# Substitutions in a nanobody against a DUF5615 protein

The target is a bacterial DUF5615 domain-containing protein, or possibly one domain of it. The site spans its amino terminus, nearby loops and strands, and a helix near the end of the chain.

Target sequence: MRILLDENLDWRLARDLPEHTVESVPRIGWAGLTNGQLFVHAEDRFDVLITMDAGVTHQRNFGQHKIAVVILQARSNRLADTRPLMPKVLGLLESLESGKAVTVSYEQ

Starting nanobody (VHH): QLQLVESGGGLVQAGGSMRLSCAASGSIEYHLYGWHRQAPGKQRELVAAISRTTITYDDSVKGRFTISRDNTKNTVYLQMNSLKVEDTAVYYCARINFIRREAEYWGQGTQVTVSS

Computed backbone of the complex, before any changes:
């Protein structure tokens, strides 16, 4: 799948998503977009957005976008705090649905 | 880029068996793979699919075909038993997108011909 890493995530998390096409918001020049702008730009080019911002689900028409969201509940956005969640993310990919969000935490 | 290479096709008599292999150039474990077929003059159709948690079959092949995989060899298999002339097609391996349920990558295909 085509996976977008949100602005504040370390781009090296792509290494934890082998056999997927992974991009980061800053590396493709989308830094500073609002959540609404991000969805409009991303839904045609990506299948999954990975973010720490749970507020993305409050965007108008969130459920109508052709993108699935994974919300990381990590201690911080540092690689050492986010990387431990990535095995759970890999296991969840097959159950994702467009227009829906799934939260991943250290528990479970 | 992911590369998919099918093998194991050929000629077989009706009632016979054949095993197809799909060698992937990368890890298959966390992905959805399908065998599809295209008969002459028909659209390509999904025959069977396999993921880490699911196996599905088209009704026309249930009980006759078995999809399986070997994650250490990055290979997906289709065991075809009790073959019928109507199973004659080009068989394609694909990696299927979990969200869109469409193929992301296709192999080149392998011909299966079932003679009466």
């Amino acid at each position: 799948m085509r996976i977008l890493l949100d602005e504040n995530l370390d781009w090296r998390l792509a290494r934890d998503l082998p056999e997927h096409t992974v991009e980061s918001v800053p590396r493709i020049g989308w830094a500073g977009l609002t959540n609404g702008q991000l969805f409009v730009h991303a839904e045609d080019r990506f299948d999954v957005l990975i973010t720490m911002d749970a507020g993305v689900t409050h965007q108008r028409n969130f459920g109508q976008h052709k993108i699935a969201v994974v919300i990381l509940q990590a201690r911080s956005n540092r690689l050492a705090d986010t990387r431990p969640l990535m095995p759970k993310v890999l296991g969840l990919l097959e159950s994702l649905e467009s227009g829906k969000a799934v939260t991943v935490s250290y528990e479970q | 880029q992911l590369q998919l290479v099918e093998s194991g096709g050929g000629l077989v008599q009706a009632g016979g068996s054949m095993r197809l292999s799909c060698a992937a150039s990368g890890s298959i474990e966390y992905h959805l793979y399908g065998w599809h077929r295209q008969a002459p003059g028909k659209q390509r159709e999904l025959v069977a699919a396999i993921s880490r948690t699911t196996i599905t079959y088209d009704d026309s092949v249930k009980g006759r075909f078995t999809i399986s995989r070997d994650n250490t060899k990055n290979t997906v298999y289709l065991q075809m038993n009790s073959l019928k002339v109507e199973d004659t097609a080009v068989y394609y391996c694909a990696r299927i997108n979990f969200i869109r349920r469409e193929a992301e990558y296709w192999g080149q295909g392998t011909q299966v011909t079932v003679s009466s």

The target offers nonpolar surface at Met1, Leu90, Gly91, Leu93 and Leu96, along with the acidic Glu19, Asp47 and Glu94. Numbering is sequential along each chain and follows no antibody scheme. All structures and effects on binding here are computed, not measured. Each variant is built on the template, the best nanobody so far.

## 1. Positions 31 and 53

Q: The binder's His31 rests against the target's Glu19 and His20, while its Thr53 hydrogen-bonds to target Glu94. What happens with tyrosine in place of His31 and arginine in place of Thr53?

A: The calculation strongly disfavors the pair and finds no reliable binding arrangement. Arginine may be too long to replace threonine's close contact, but either substitution could be responsible.

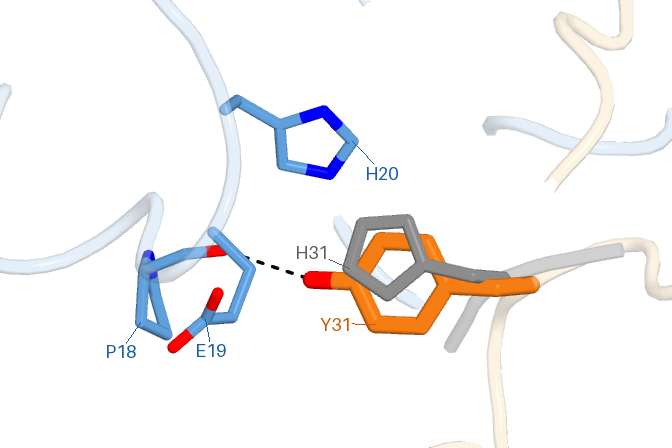
Tyrosine in place of His31 near target Pro18, Glu19 and His20, with the old side chain gray, the new one orange and target residues blue. In every panel, a dashed line is a polar contact in that particular model; only those that persist from model to model count as bonds in the text.

## 2. Position 54

Q: In CDR2, Thr54 has no consistent contact with the target. Does lysine in place of Thr54 matter?

A: It is predicted to be neutral, and the template stays. Lysine also finds no lasting partner. The salt bridge from binder Arg52 to target Glu94 disappears, which suggests that it is dispensable.

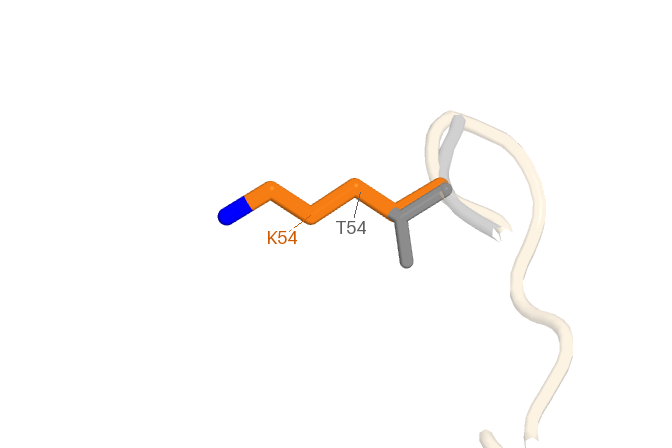
Lysine in place of Thr54, with no target residue near enough to draw.

## 3. Positions 27, 31 and 51

Q: Binder Ser27 grazes target Glu19, His31 lies against target Glu19 and His20, and Ser51 hydrogen-bonds to target Glu94. What about methionine in place of Ser27, alanine in place of His31 and lysine in place of Ser51?

A: This variant is predicted to be highly deleterious and cannot be placed with confidence. Lost packing at 31 or a lost hydrogen bond at 51 could contribute.

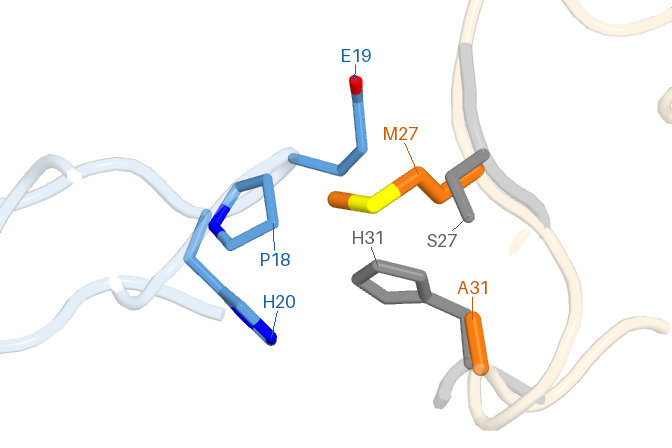
Alanine in place of His31 and methionine in place of Ser27, overlaid on the template's pose near target Pro18, Glu19 and His20.

## 4. Positions 30 and 98

Q: Binder Tyr30 covers the target's Leu90 and Gly91, and binder Phe98 meets its Met1, Leu93 and Glu94. How do leucine in place of Tyr30 and lysine in place of Phe98 fare?

A: They are heavily disfavored, leaving no convincing complex. Removing two rings while bringing a charge onto largely nonpolar surface probably spoils the packing.

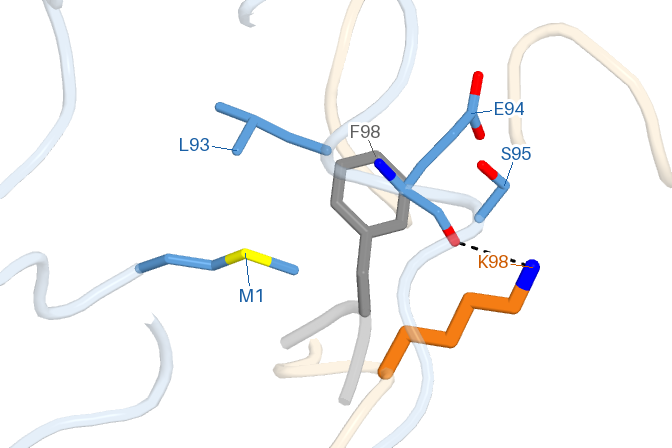
Lysine in place of Phe98, with target Met1, Leu93 and Glu94.

## 5. Position 104

Q: In CDR3, Glu104 hydrogen-bonds to the backbone of target Met1, close to the like charge of target Asp47. What does aspartate in place of Glu104 do?

A: The calculation disfavors it. Aspartate holds no steady contact, although binder Arg52 gains packing against target Gly91. One methylene shorter, the side chain probably cannot reach the target backbone.

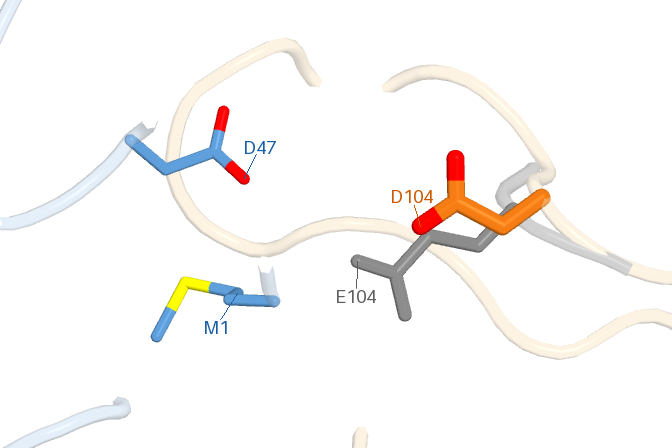
Aspartate in place of Glu104, with target Met1 and Asp47.

## 6. Positions 31 and 98

Q: Binder His31 touches the target's Glu19 and His20, and binder Phe98 its Met1, Leu93 and Glu94. What follows from phenylalanine in place of His31 and methionine in place of Phe98?

A: The prediction is essentially unchanged, and neither is kept. Both new side chains retain the same partners, while binder Arg52 loses its salt bridge to target Glu94. These positions appear to accept other sizeable nonpolar groups.

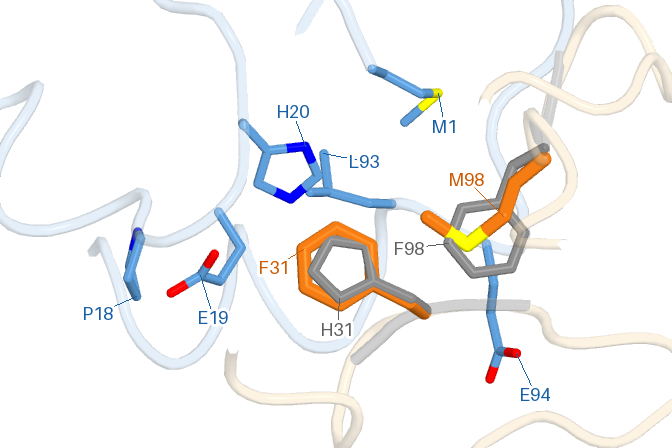
Methionine in place of Phe98 and phenylalanine in place of His31, with target Met1, Glu19, His20, Leu93 and Glu94.

## 7. Position 99

Q: The binder's Ile99 nestles against the target's Met1, Asp47 and Leu96. How does valine in place of Ile99 compare?

A: It is predicted to be deleterious. Valine keeps target Met1 but trades the other partners for Ala68 and Ser98, and binder Arg101 gains a hydrogen bond to the backbone of target Glu94. The smaller side chain seems to fill this spot less well.

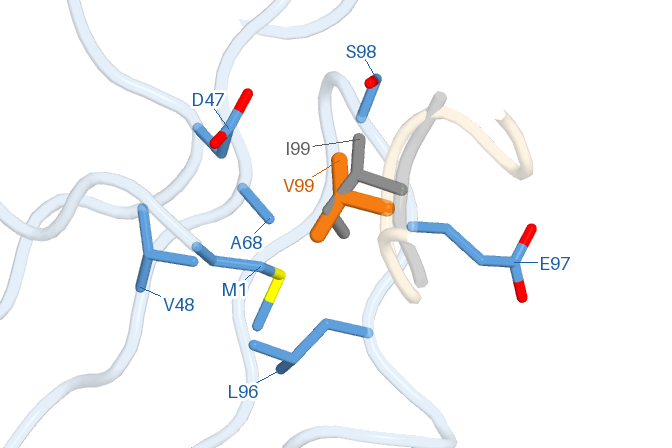
Valine in place of Ile99, with target Met1, Asp47, Ala68, Leu96 and Ser98.

## 8. Position 100

Q: Binder Arg100 forms a salt bridge with target Asp47, despite lying near target Arg2. What is the effect of tyrosine in place of Arg100?

A: This substitution alone is strongly disfavored, and no dependable pose remains. Tyrosine cannot form the salt bridge, which likely matters more than any relief from charge repulsion.

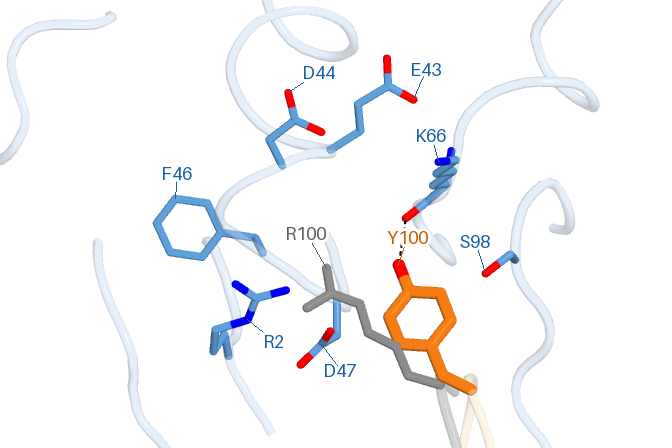
Tyrosine in place of Arg100, with target Arg2, Glu43 and Asp47.

## 9. Positions 53 and 98

Q: Binder Thr53 hydrogen-bonds to target Glu94, which binder Phe98 touches along with target Met1 and Leu93. What about tyrosine in place of Thr53 and valine in place of Phe98?

A: The predicted effect is severely deleterious, with the nanobody's placement uncertain. Tyrosine may crowd the glutamate, or valine may be too small to replace the ring.

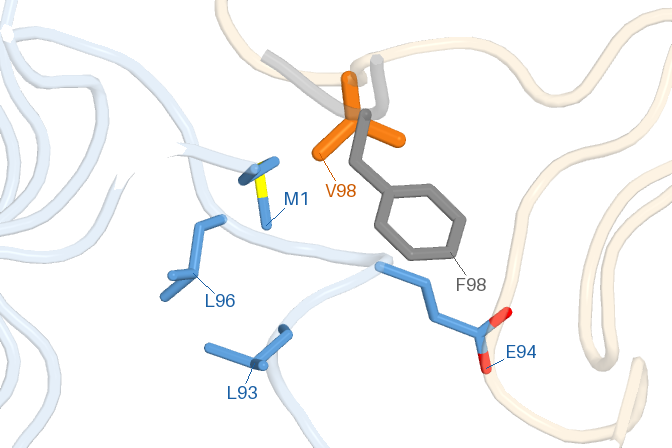
Valine in place of Phe98, with target Met1, Leu93, Glu94 and Leu96.

## 10. Position 99

Q: Binder Ile99 contacts the target's acidic Asp47 as well as its Met1 and Leu96. What does lysine in place of Ile99 bring?

A: The calculation strongly disfavors it and settles on no credible complex. Taken with the valine result, this suggests a need for enough nonpolar bulk, even beside an acid.

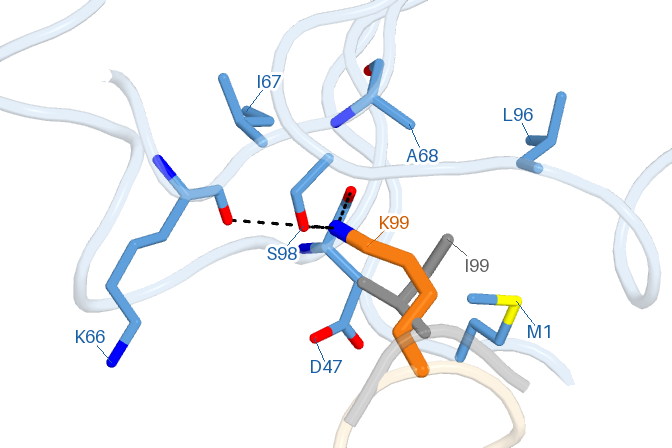
Lysine in place of Ile99, with target Met1, Asp47, Lys66 and Leu96.

## 11. Positions 95 and 105

Q: Binder Arg95 hydrogen-bonds to the backbone of target Glu19, and binder Tyr105 only brushes target Thr21. How do lysine in place of Arg95 and arginine in place of Tyr105 fare?

A: The pair is favored by the calculation, and this variant becomes the template. Lysine keeps the backbone bond, and Arg105 has no regular partner, so the contacts do not explain the gain.

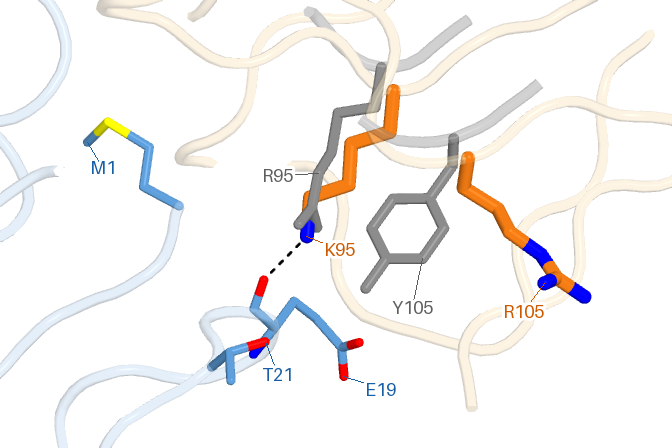
Lysine in place of Arg95 and arginine in place of Tyr105, with target Met1, Glu19 and Thr21.

## 12. Positions 53, 98 and 100

Q: Binder Thr53 and Phe98 meet the target helix around Glu94, while binder Arg100 engages target Asp47 and, in this template, the Glu43 backbone. What happens with lysine in place of Thr53, tryptophan in place of Phe98 and lysine in place of Arg100?

A: Together they are predicted to be highly deleterious, giving no trustworthy pose. Aromatic character at 98 and charge at 100 survive, so altered shape there or the loss of threonine may be the cause.

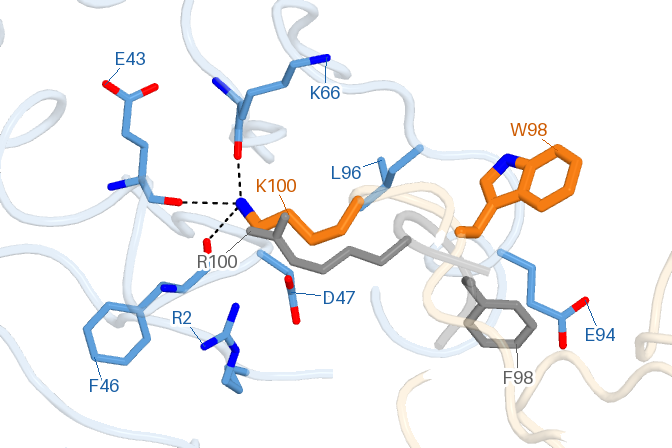
Lysine in place of Arg100 and tryptophan in place of Phe98, with target Arg2, Glu43, Asp47 and Glu94.

## 13. Position 31

Q: Binder His31 now hydrogen-bonds to the backbone of target Pro18, besides lying against Glu19 and His20. What does leucine in place of His31 do?

A: It is predicted to be beneficial and joins the template. Leucine packs against target Glu19 alone. It may fit better or be cheaper to bury than histidine, though the contacts offer no clear reason.

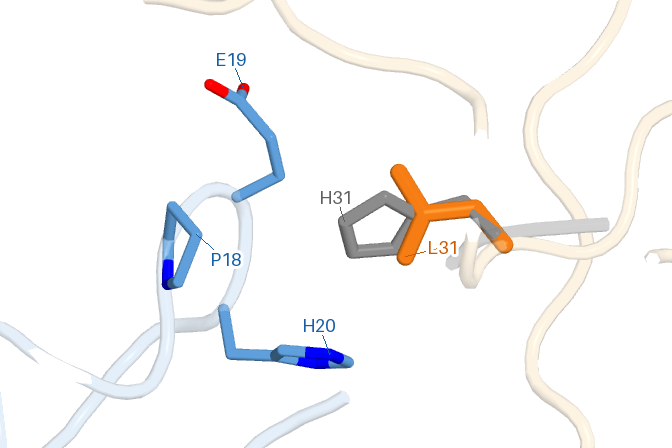
Leucine in place of His31, with target Pro18, Glu19 and His20.

## 14. Positions 97 and 104

Q: Binder Asn97 touches target Met1 and hydrogen-bonds to target Asp47, while binder Glu104 bonds to the Met1 backbone. What about alanine in place of Asn97 and aspartate in place of Glu104?

A: The variant is strongly disfavored, with no well-defined binding mode. Aspartate alone is deleterious in variant 5, and removing asparagine's amide probably compounds the loss.

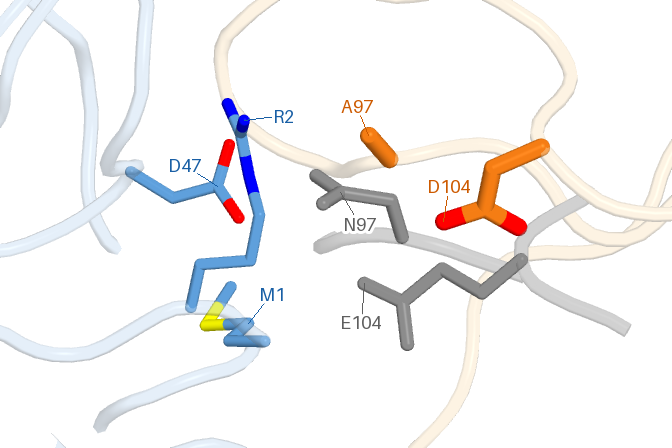
Alanine in place of Asn97 and aspartate in place of Glu104, with target Met1, Arg2 and Asp47.

## 15. Positions 30, 31 and 100

Q: On the target, Leu90 and Gly91 meet binder Tyr30, Glu19 meets binder Leu31, and Asp47 and Glu43 meet binder Arg100. What follows from leucine in place of Tyr30, valine in place of Leu31 and histidine in place of Arg100?

A: The calculation heavily disfavors the combination and cannot dock it reliably. Mostly uncharged histidine likely forfeits the salt bridge, and the smaller CDR1 side chains may also contribute.

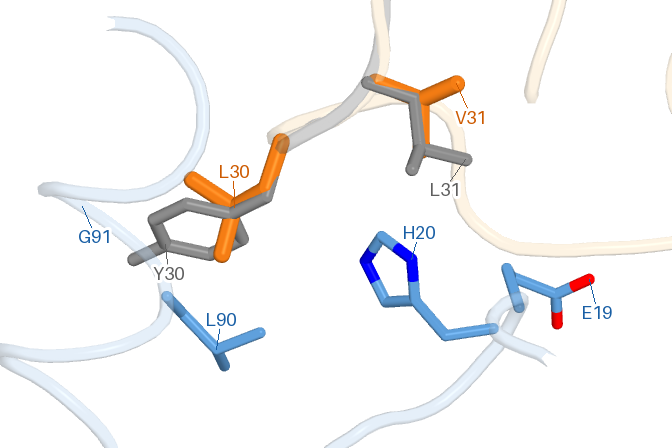
Leucine in place of Tyr30 and valine in place of Leu31, overlaid on the template's pose near target Glu19, His20, Leu90 and Gly91.

## 16. Positions 51 and 54

Q: Binder Ser51 hydrogen-bonds to target Glu94, which binder Thr54 only skims. How do isoleucine in place of Ser51 and tyrosine in place of Thr54 compare?

A: They are predicted to be very deleterious, and the pose becomes uncertain. Isoleucine lacks serine's hydroxyl, and either larger side chain could crowd the glutamate.

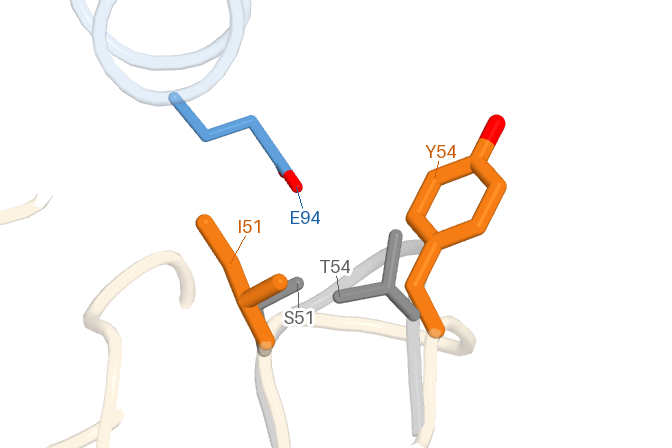
Tyrosine in place of Thr54 and isoleucine in place of Ser51, overlaid on the template's pose beside target Glu94.

## 17. Position 95

Q: Binder Lys95 donates a hydrogen bond to the backbone of target Glu19. Does restoring arginine in place of Lys95 matter?

A: The calculation is indifferent, so the template keeps lysine. Arginine makes the same bond. This hints that the gain in variant 11 comes from position 105, although the template has changed since.

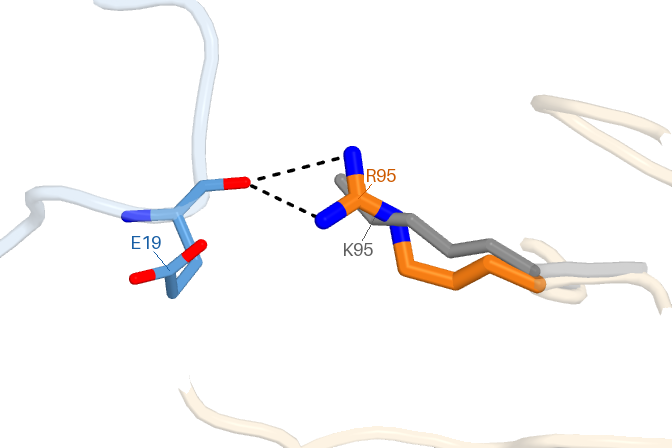
Arginine in place of Lys95, with target Glu19.

## 18. Positions 30, 54 and 97

Q: Binder Tyr30 lies on target Leu90 and Gly91, Thr54 grazes target Glu94, and Asn97 engages target Met1 and Asp47. What about methionine in place of Tyr30, tyrosine in place of Thr54 and leucine in place of Asn97?

A: This set is strongly disfavored, and no clear complex emerges. Leucine cannot make asparagine's hydrogen bond, a plausible cause, but none of these substitutions is tested alone.

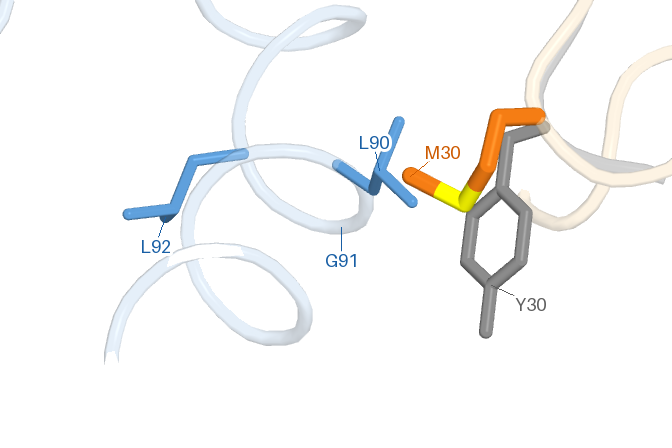
Methionine in place of Tyr30, overlaid on the template's pose near target Leu90, Gly91 and Leu92.

## 19. Positions 54, 95 and 101

Q: Binder Thr54 scarcely reaches target Glu94, Lys95 bonds to the target's Glu19 backbone, and binder Arg101 has no steady partner. What happens with lysine in place of Thr54, arginine in place of Lys95 and lysine in place of Arg101?

A: The combination is predicted to be beneficial and is carried forward. Arg95 keeps the backbone bond, and neither lysine holds the target, so the contacts leave the gain unexplained. The first two substitutions are neutral alone in earlier templates, pointing to position 101 or a joint effect.

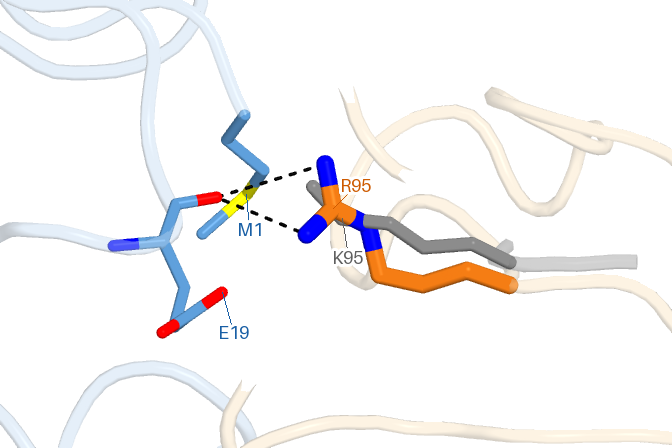
Arginine in place of Lys95, with target Met1 and Glu19.

## The resulting design

Variant 19 is the best overall, and its predicted binding is far better than the starting nanobody's, with a confidently modelled interface. It carries leucine in place of His31, lysine in place of Thr54, lysine in place of Arg101 and arginine in place of Tyr105.

Final sequence: QLQLVESGGGLVQAGGSMRLSCAASGSIEYLLYGWHRQAPGKQRELVAAISRTKITYDDSVKGRFTISRDNTKNTVYLQMNSLKVEDTAVYYCARINFIRKEAERWGQGTQVTVSS

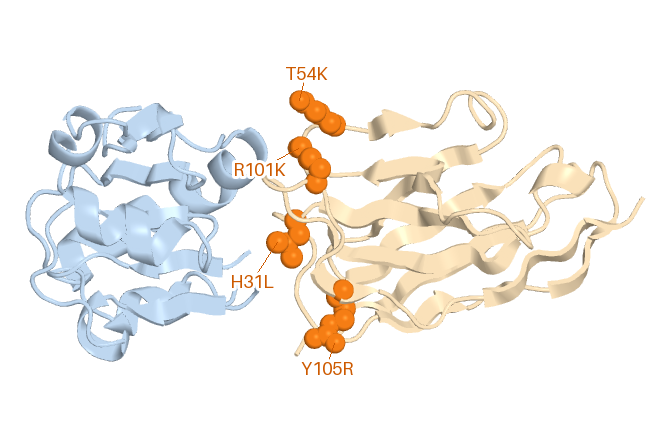
The final complex, with the target pale blue, the binder pale orange and side chains that differ from the start as orange spheres.

## What this target wants from a binder

The predictions favor a CDR3 that surrounds the target's Met1 and Asp47. On the binder, that means isoleucine at 99, a sizeable nonpolar residue such as phenylalanine or methionine at 98, and arginine at 100 for the salt bridge. Glutamate at 104 and probably asparagine at 97 supply useful hydrogen bonds, and either arginine or lysine at 95 reaches the backbone of target Glu19.

In CDR1, leucine is favored over histidine at 31, against target Glu19. The best designs also keep binder Tyr30 on the target helix and the small hydroxyl side chains of binder Ser51 and Thr53 at target Glu94, though the evidence for these comes only from combined substitutions. Binder positions 54, 101 and 105 accommodate basic residues without steady contact.

The predictions argue against shortening binder residues 99 or 104, putting a charge at 99, or giving up the salt bridge at 100. Despite the site's acids, every variant that puts lysine or arginine at binder position 51, 53, 98 or 99 is strongly disfavored, which suggests that close fit matters more there than opposite charge.